The target is an AraC family ligand binding domain-containing protein from *Alcaligenes faecalis*, and the binder is an antibody Fv with a heavy and a light chain. The site poses a mixed chemical problem. Greasy and aromatic side chains lie beside a polar loop and acidic residues, so a binder has to bury hydrophobic surface while still satisfying charges and hydrogen bonds.

All structures and binding effects here are computed, by scoring interfaces that a model generates; none is measured.

Target sequence: MPWLDASDPFPDLTDHHVLGIAARLAQHDSGLHQHPWGQILYTHSGCITVTLDQQLCLLPPGRLIWIPALLPHQAQMSEQVDYRSVYLDPTHYP

Starting antibody, the first baseline: VH: EVQLVESGGGLVQPGGSLRLSCAASGFSIRLSNMHWVRQAPGKGLEWVGALISPTVTEYNSNLKSRFTISRDTSKNTVYLQMNSLRAEDTAVYYCARDKLFLIGLEIAYWGQGTLVTVSS VL: DIQMTQSPSSLSASVGDRVTITCRASESISYNLSWYQQKPGKAPKLLIYNVNSLLSGVPSRFSGSGSGTDFTLTISSLQPEDFATYYCKQRYYNKDTFGQGTKVEIK

Predicted starting complex, target first:
Amino acid sequence: MPWLDASDPFPDLTDHHVLGIAARLAQHDSGLHQHPWGQILYTHSGCITVTLDQQLCLLPPGRLIWIPALLPHQAQMSEQVDYRSVYLDPTHYP
Amino acid sequence: EVQLVESGGGLVQPGGSLRLSCAASGFSIRLSNMHWVRQAPGKGLEWVGALISPTVTEYNSNLKSRFTISRDTSKNTVYLQMNSLRAEDTAVYYCARDKLFLIGLEIAYWGQGTLVTVSS
Amino acid sequence: DIQMTQSPSSLSASVGDRVTITCRASESISYNLSWYQQKPGKAPKLLIYNVNSLLSGVPSRFSGSGSGTDFTLTISSLQPEDFATYYCKQRYYNKDTFGQGTKVEIK
Repeated sequence: MPWLDASDPFPDLTDHHVLGIAARLAQHDSGLHQHPWGQILYTHSGCITVTLDQQLCLLPPGRLIWIPALLPHQAQMSEQVDYRSVYLDPTHYP
Repeated sequence: EVQLVESGGGLVQPGGSLRLSCAASGFSIRLSNMHWVRQAPGKGLEWVGALISPTVTEYNSNLKSRFTISRDTSKNTVYLQMNSLRAEDTAVYYCARDKLFLIGLEIAYWGQGTLVTVSS
Repeated sequence: DIQMTQSPSSLSASVGDRVTITCRASESISYNLSWYQQKPGKAPKLLIYNVNSLLSGVPSRFSGSGSGTDFTLTISSLQPEDFATYYCKQRYYNKDTFGQGTKVEIK
């Protein structure tokens, strides 16, 4: 499973059924969005504020959150975080 | 290589209907957010809508009542159904696809467009 | 829907000029702003996402800045291939809105 940063071309999820992304980020807001794949979201450092279905969750280091496919969500970070996401084909990983 | 090829454009009378097709290759539309964007001659870009899944769609509020986006995954094809067409719907219609970037999604792949002309 | 207003609607410039295009959102969109380039007869091409992130292959003379409601695209030294129409676009509430475009013409 490859880990990619923001400057790399990202492979299509359909080629791998799973895709990992790692980056250091600051002062970011994803906006409210949704996508057809599932997502595991966590950090190695820093906290992310995650809005899921209108509920606010704080995500400190050492915790992860599962975001099912098609679920509207928003991730916000006001300080530097060591961001990690794993995107999953829901057909392959129900 | 990602490719998007629109078809089905042409001349149609006001009040008529038309279905556009977007044949996709190099990726599966099942795991893609797909968009339609139009551009009237000499005018700017106007987002028509997006399809995330068969049950999850979003539309430009002004077009929602007349336009429907659907797909056929077995043909890897997205459709735009346009009803009750008006002269102001005359435009080049582009099919587009989101690309996953670090934290989000953004339209990065475009077809070459198909021209729809609504005229008596 | 969130409205995006670009300024100016057109401009004339010479090769080597610094060009600045602005985009204003009708409400805060945080950092959810992208810039597109379109040449006549061609589909638009994504240049910048997330305000200031350049796509691979986009020349470093392009830069973006801003947050909230006010955003700027800058071309530090205009090149012949940069004469085109530029659009901003937002996606904050799962719906996209383009600005009306800015045509950059040769002087």

Residues are numbered sequentially along each chain, not by an antibody scheme. In the starting model, the heavy chain covers the greasy side: L100, L102, I103 and L105 in CDR-H3 meet target residues such as F10, L25, W37 and Y87, while I52 in CDR-H2 packs against H35, P36 and L70. Heavy R30 forms a salt bridge with target D89. The light chain handles the polar loop, where S30, N32 and Y92 all hydrogen-bond to D29. Each mutant below is compared with the current baseline, which changes only when a mutant surpasses it.

## Heavy F27Y, light S30L and light Y49Q

With heavy F27Y, light S30L and light Y49Q together, predicted affinity is lower, and the baseline stays. Light S30, in CDR-L1, hydrogen-bonds to target D29 and packs against it. Heavy F27 in CDR-H1 and light Y49 in the framework only graze D12 and A6. The model finds no reliable placement for the mutant, so its new contacts cannot be read. One plausible cost is at light 30, since leucine cannot hydrogen-bond to an acidic residue through its side chain.

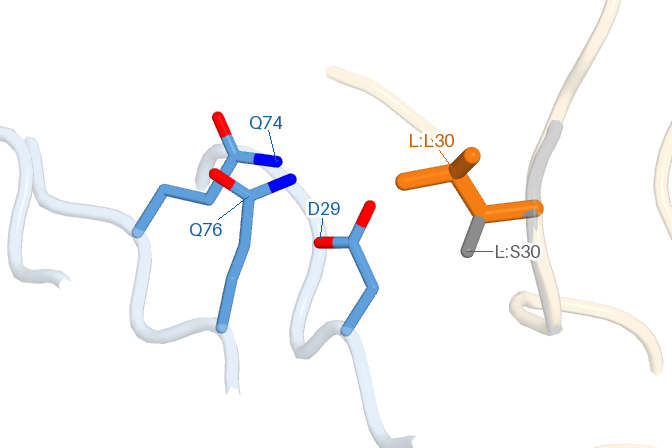
Light S30L near target D29, Q74 and Q76, with the old side chain gray, the new one orange and the target blue, the mutant being laid onto the earlier pose. In every panel, a dashed line is a polar contact in that particular model; the description keeps to bonds found in a majority of the models.

## Heavy F27Y, S53F and L105F

This mutant combines heavy F27Y, S53F and L105F, and predicted binding is strongly reduced. The baseline is kept. Heavy S53 is a small CDR-H2 residue packed on target L70, and heavy L105 in CDR-H3 packs on H35 and W37. Again the modelled complex is too uncertain to show what replaces these contacts. Phenylalanine is much larger than serine, so crowding near L70 may contribute, though three mutations share the result.

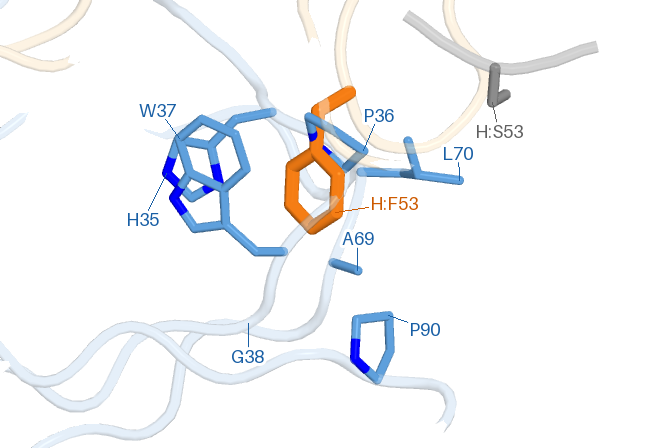
Heavy S53F, laid onto the earlier pose, near target H35, P36, W37, G38, A69, L70 and P90.

## Heavy L31F, F101L and L102G

Heavy L31F, F101L and L102G enter together; predicted affinity decreases, so the baseline is unchanged. Heavy L31 in CDR-H1 packs on target L13 and D89, and L102 in CDR-H3 packs on A6, A23 and L25. F101 has no lasting target contact. No trustworthy interface emerges for the mutant. Glycine has no side chain with which to replace leucine's greasy surface, which may be part of the loss in this setting.

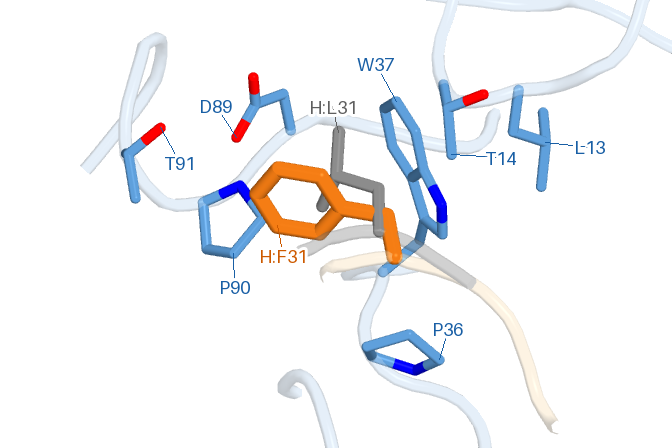
Heavy L31F near target L13, T14, P36, W37, D89, P90 and T91.

## Heavy G26A, heavy S53W and light Y31L

Here heavy G26A and S53W join light Y31L. Predicted binding is much reduced, and the baseline carries on. Heavy S53 packs on target L70, light Y31 in CDR-L1 lightly touches Q27 and D29, and heavy G26 makes no steady contact. The mutant's position is unresolved. Tryptophan is far bulkier than serine, so poor fit beside L70 is again a reasonable suspicion, not a proven cause.

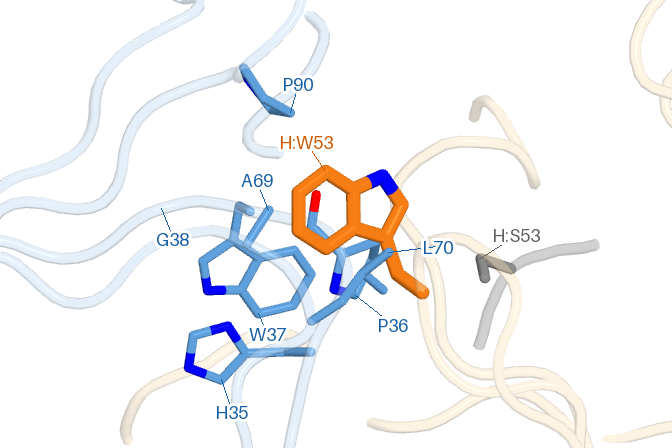
Heavy S53W, laid onto the earlier pose, near target H35, P36, W37, G38, A69, L70 and P90.

## Heavy F27P, S28L and I52Y

The mutations are heavy F27P, S28L and I52Y, and predicted affinity is far lower. None is carried forward. Heavy I52 packs on target H35, P36 and L70 from CDR-H2, whereas F27 and S28 make only light contact around D12 and T14. The model does not settle on an arrangement for the mutant. Tyrosine is larger and more polar than isoleucine, so it may suit this packed position less well.

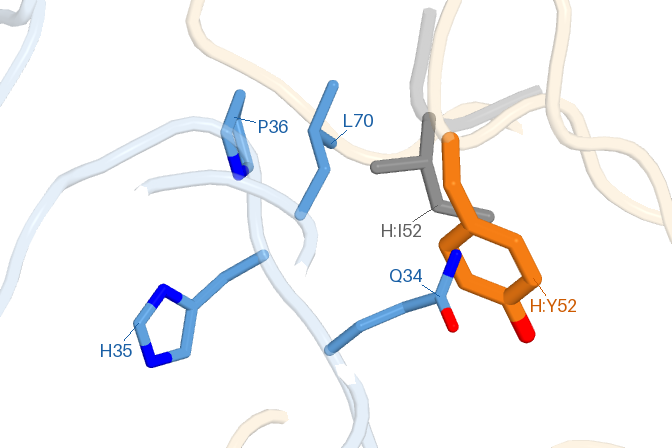
Heavy I52Y near target Q34, H35, P36 and L70.

## Heavy K99L, heavy L102V and light Y31R

A mutant with heavy K99L, heavy L102V and light Y31R has improved predicted binding. All three mutations enter the new baseline.

In CDR-H3, K99 only brushes target P9 and F10, while L99 packs on P9. V102 keeps its predecessor's contact with A6 but exchanges A23 and L25 for F10 and I21. Light R31 still makes only slight contact, now with Q27. Nearby, heavy L100 gains a backbone-to-backbone hydrogen bond with F10, and F101 packs on D8 and P9; light S30 loses its hydrogen bond to D29. Added greasy contact around P9 may help, but the three mutations are not separated.

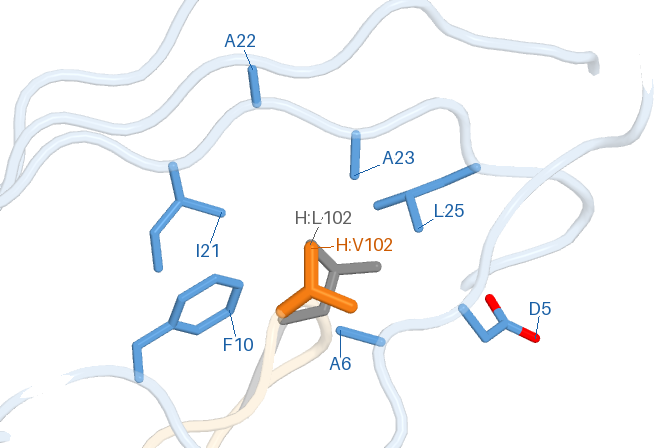
Heavy L102V near target D5, A6, F10, I21, A22, A23 and L25.

## Heavy L100W and light N32H

Combining heavy L100W with light N32H gives lower predicted affinity, so the baseline remains. W100 keeps the backbone hydrogen bond with target F10 and still packs on F10, W37 and Y87, but trades I21 for H35. Light H32 retains the hydrogen bond to the D29 backbone and adds one to the backbone of G31. Elsewhere, heavy L105 loses packing on W37, light S30 on D29 and light N94 on H33. Tryptophan's extra bulk may disturb these neighbors, outweighing the local gains.

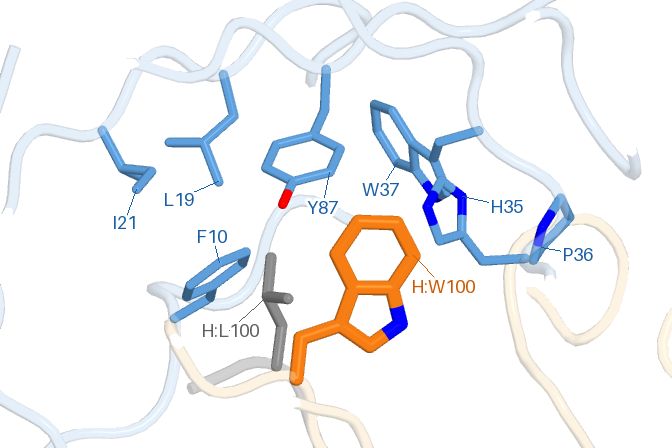
Heavy L100W near target F10, L19, I21, H35, P36, W37 and Y87.

## Heavy L31F, I52R and F101Y

With heavy L31F, I52R and F101Y, predicted binding is sharply reduced; the baseline stands. At this stage L31 packs on target L13, P36 and D89, I52 on Q34, H35 and P36, and F101 on S7, D8 and P9. The replacement contacts cannot be assigned with confidence. Arginine at 52 puts a charge where isoleucine offers greasy surface, a likely but unisolated penalty.

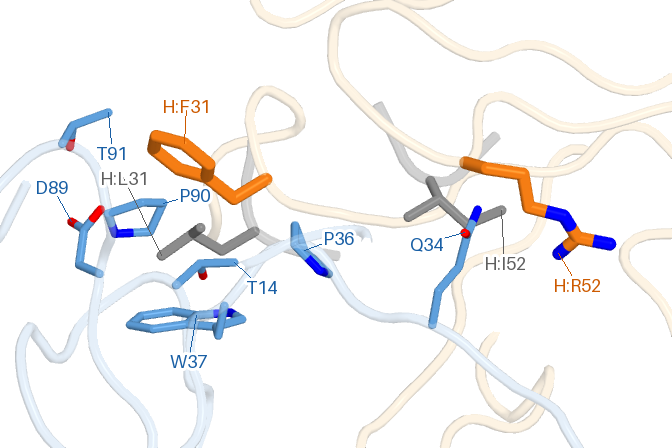
Heavy L31F and I52R near target T14, Q34, P36, W37, D89, P90 and T91.

## Heavy L100I and I103L

Heavy L100I and I103L change two neighboring parts of CDR-H3, and predicted affinity increases. Both mutations are carried into the new baseline.

I100 keeps the backbone hydrogen bond with target F10 and the packing on F10, W37 and Y87, while exchanging I21 for L19. L103 keeps H28 and swaps L25 for A6. Light S56 also gains a backbone-to-backbone hydrogen bond with S7, though light N94 no longer packs on H33. Both positions stay hydrophobic and similar in size, which fits the site, but these modest exchanges do not fully explain the gain.

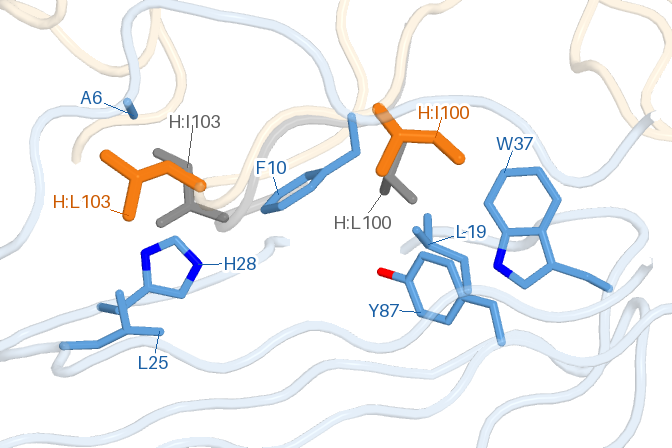
Heavy L100I and I103L near target A6, F10, L19, L25, H28, W37 and Y87.

## Heavy R30T and light R31Y

Heavy R30T is paired with light R31Y, and predicted binding is reduced. The baseline keeps both arginines. Heavy R30 makes a salt bridge with target D89 and a hydrogen bond to T91; T30 merely grazes P36. Light Y31, by contrast, improves on R31's slight contact by packing on Q27. Threonine carries no charge to pair with D89, so the lost salt bridge is the likelier source of the decline.

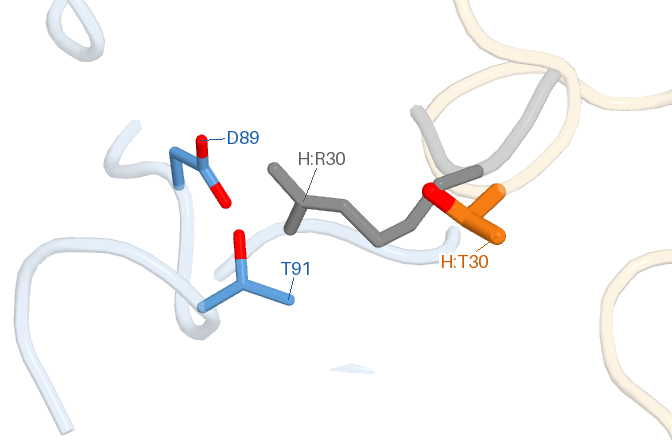
Heavy R30T near target D89 and T91.

## Heavy S32D, heavy N33M and light S56M

The mutant carries heavy S32D, heavy N33M and light S56M; predicted affinity is far lower, and the baseline is retained. Heavy N33's side chain hydrogen-bonds to the backbone of target Q34, whereas M33 packs on H35 and P36. Light S56 loses hydrogen bonds to S7 and D8, leaving M56 packed on D8. Heavy D32 makes only slight contact with W37. Heavy L31 gains contacts with W37, but I52 loses H35 and P36. Methionine adds greasy surface without replacing the lost polar interactions, a plausible reason for the drop.

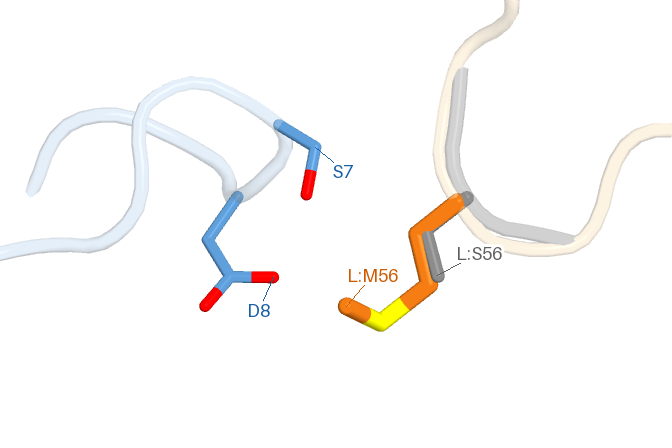
Light S56M near target S7 and D8, with the old binder laid onto the new pose.

## Light L54P and Y92V

Light L54P and Y92V produce a large decrease in predicted affinity, so neither is kept. Light Y92 in CDR-L3 hydrogen-bonds to target D29 and Q74, packs on D29 and G31, and shares a backbone hydrogen bond with L32. V92 makes no steady contact. In CDR-L2, P54 also loses L54's backbone hydrogen bond to S7. Valine lacks tyrosine's aromatic ring and polar hydroxyl, which probably matters here.

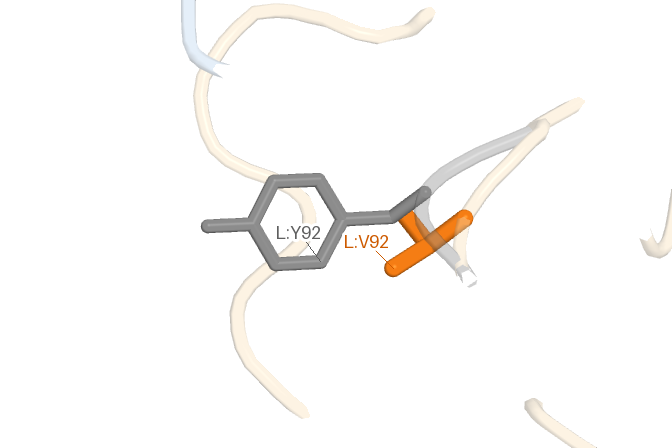
Light Y92V, with the old binder laid onto the new pose and no target residue close enough to be drawn.

## Heavy S32D and light Y92P

Heavy S32D returns, now with light Y92P, and predicted binding is reduced. The baseline does not change. P92 loses every steady target contact that Y92 makes, while heavy D32 lightly touches P36 and W37. The whole binding pose shifts: heavy G26, F27 and L31 gain backbone hydrogen bonds to L13, T14 and W37, but N33 loses its bond to Q34. Proline cannot supply tyrosine's hydroxyl or aromatic surface, a likely contributor to the loss.

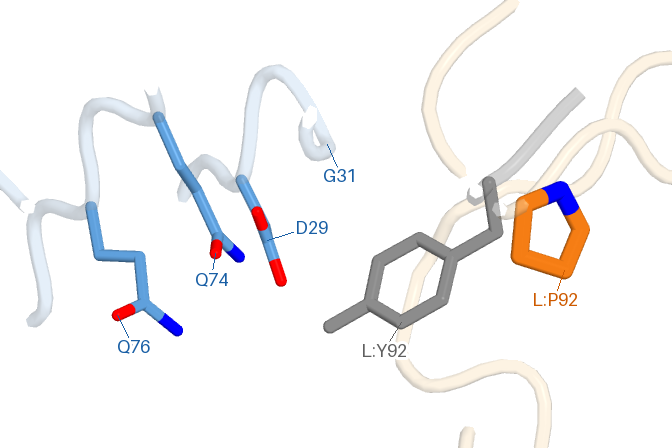
Light Y92P near target D29, G31, Q74 and Q76.

## Heavy L99K, heavy V102G and light R31Y

Heavy L99K and V102G are combined with light R31Y, and predicted affinity is higher. The new baseline takes all three, returning heavy 99 and light 31 to their starting residues.

K99 only brushes target P9, and G102 makes faint contacts where V102 packs on A6 and F10. Light Y31, however, packs on Q27, H28 and D29. The pose shifts, with heavy L103 gaining a backbone hydrogen bond to H28 and packing on L41, while I100 loses its backbone bond with F10. Tyrosine's broad aromatic surface may favor the polar loop, but the gain belongs to the combination.

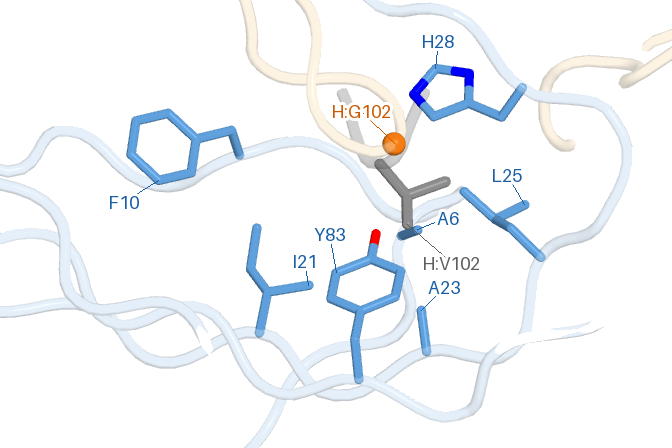
Heavy V102G near target A6, F10, I21, A23, L25, H28 and Y83.

## Light S30H, N50Y and Y92S

Three light-chain mutations, S30H, N50Y and Y92S, leave predicted binding greatly reduced, and the baseline holds. H30 loses S30's hydrogen bond to target D29. Y50 still packs on H28 but gives up N50's hydrogen bonds to H28 and the Q27 backbone. S92 has no lasting contact, and N32 loses its bond to the D29 backbone. Serine is polar but much smaller than tyrosine, so polarity alone may not be enough at 92.

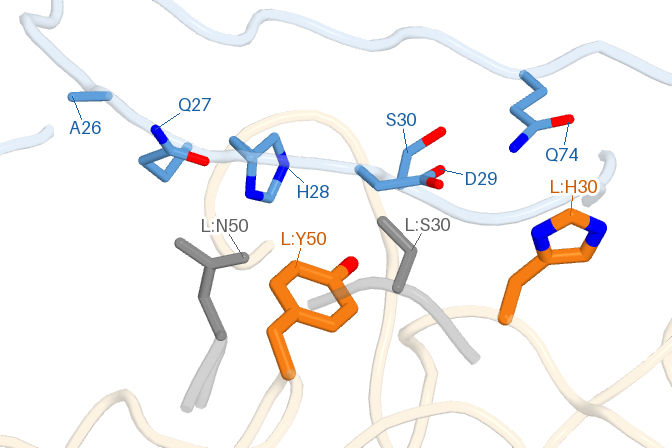
Light S30H and N50Y near target A26, Q27, H28, D29, S30 and Q74.

## Heavy L31G, heavy I100S and light N50R

Heavy L31G and I100S, together with light N50R, cause a large fall in predicted affinity; the baseline is preserved. Heavy L31 packs on target P36, W37 and D89, I100 packs among F10, I21, W37 and Y87, and light N50 hydrogen-bonds to Q27 and H28. The mutant has no dependable modelled interface. Serine is small and polar, making it a doubtful substitute for isoleucine in this greasy patch.

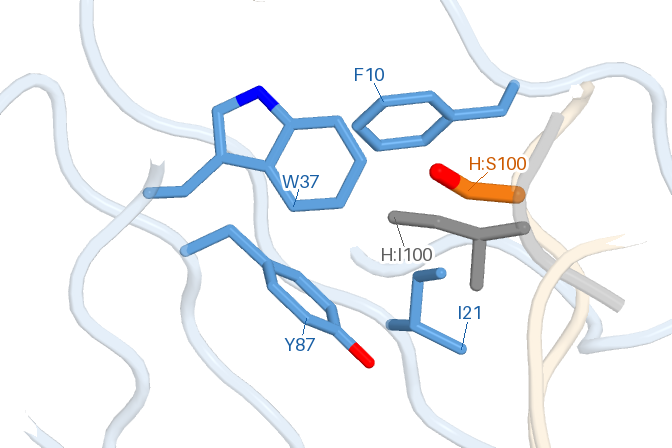
Heavy I100S, laid onto the earlier pose, near target F10, I21, W37 and Y87.

## Heavy L31I and light Y31N

This mutant joins heavy L31I to light Y31N, and predicted affinity is lower. Neither mutation is adopted. Heavy I31 packs on target L13 and T14 instead of P36, W37 and D89, and the backbone hydrogen bond to W37 disappears. Light N31 gains a hydrogen bond to the Q27 backbone but loses Y31's packing on Q27, H28 and D29. Asparagine's smaller, non-aromatic side chain may not repay that lost surface.

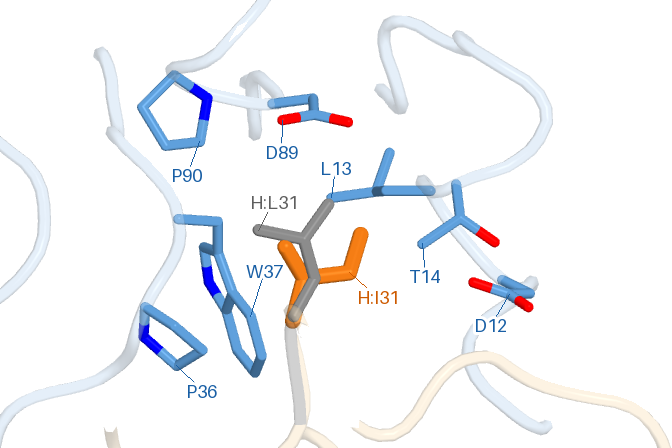
Heavy L31I near target D12, L13, T14, P36, W37, D89 and P90.

## The best design and its lessons

The last baseline is the best design. It differs from the start by heavy L100I, L102G and I103L, and its predicted affinity is far higher.

Final antibody sequence: VH: EVQLVESGGGLVQPGGSLRLSCAASGFSIRLSNMHWVRQAPGKGLEWVGALISPTVTEYNSNLKSRFTISRDTSKNTVYLQMNSLRAEDTAVYYCARDKIFGLGLEIAYWGQGTLVTVSS VL: DIQMTQSPSSLSASVGDRVTITCRASESISYNLSWYQQKPGKAPKLLIYNVNSLLSGVPSRFSGSGSGTDFTLTISSLQPEDFATYYCKQRYYNKDTFGQGTKVEIK

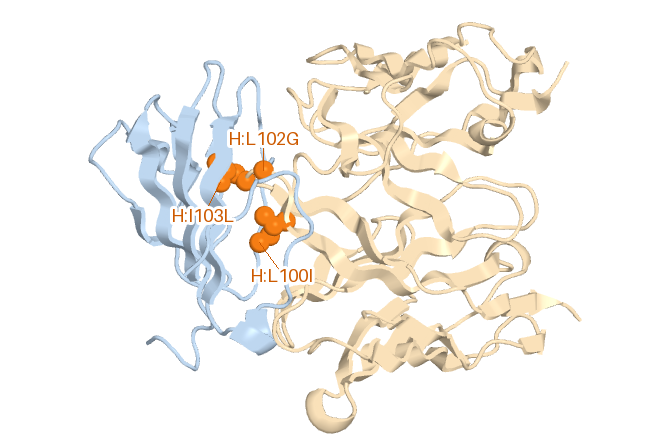
The whole final complex, with the target pale blue, the binder pale orange and the side chains that differ from the start shown as orange spheres.

The predictions favor a binder that divides its work. In heavy CDR-H3, positions 100, 103 and 105 want compact hydrophobic side chains. I100 covers F10, I21, W37 and Y87; L103 reaches H28, L41, I48, A75, M77 and Y83; L105 meets H33, H35 and W37. Tryptophan or serine at 100, and phenylalanine at 105, appear only in mutants that lose. Position 102 depends on context: glycine belongs to both a losing combination and the best design, and valine also serves in an improved one. Position 99 accepts lysine or leucine.

Beside that loop, heavy R30 should keep its positive charge for D89, and N33 its polar side chain for the Q34 backbone. Leucine is favored at 31, since phenylalanine, glycine and isoleucine all accompany losses. Isoleucine at 52 suits the packing on Q34 and H35, while small S53 suits L70; bulky aromatics at 53, and tyrosine or arginine at 52, are best avoided.

On the light chain, Y92 is the most consistent polar and aromatic anchor, reaching D29 and Q74. Valine, proline and serine there all coincide with losses. Small polar S30 and N50 should stay to hydrogen-bond with D29, Q27 and H28, and N32 with the loop backbone. Y31 adds useful aromatic surface, although arginine is tolerated in an earlier improved mutant. Most of these mutations were tried in combination, so the lessons are preferences to test one at a time, not settled rules.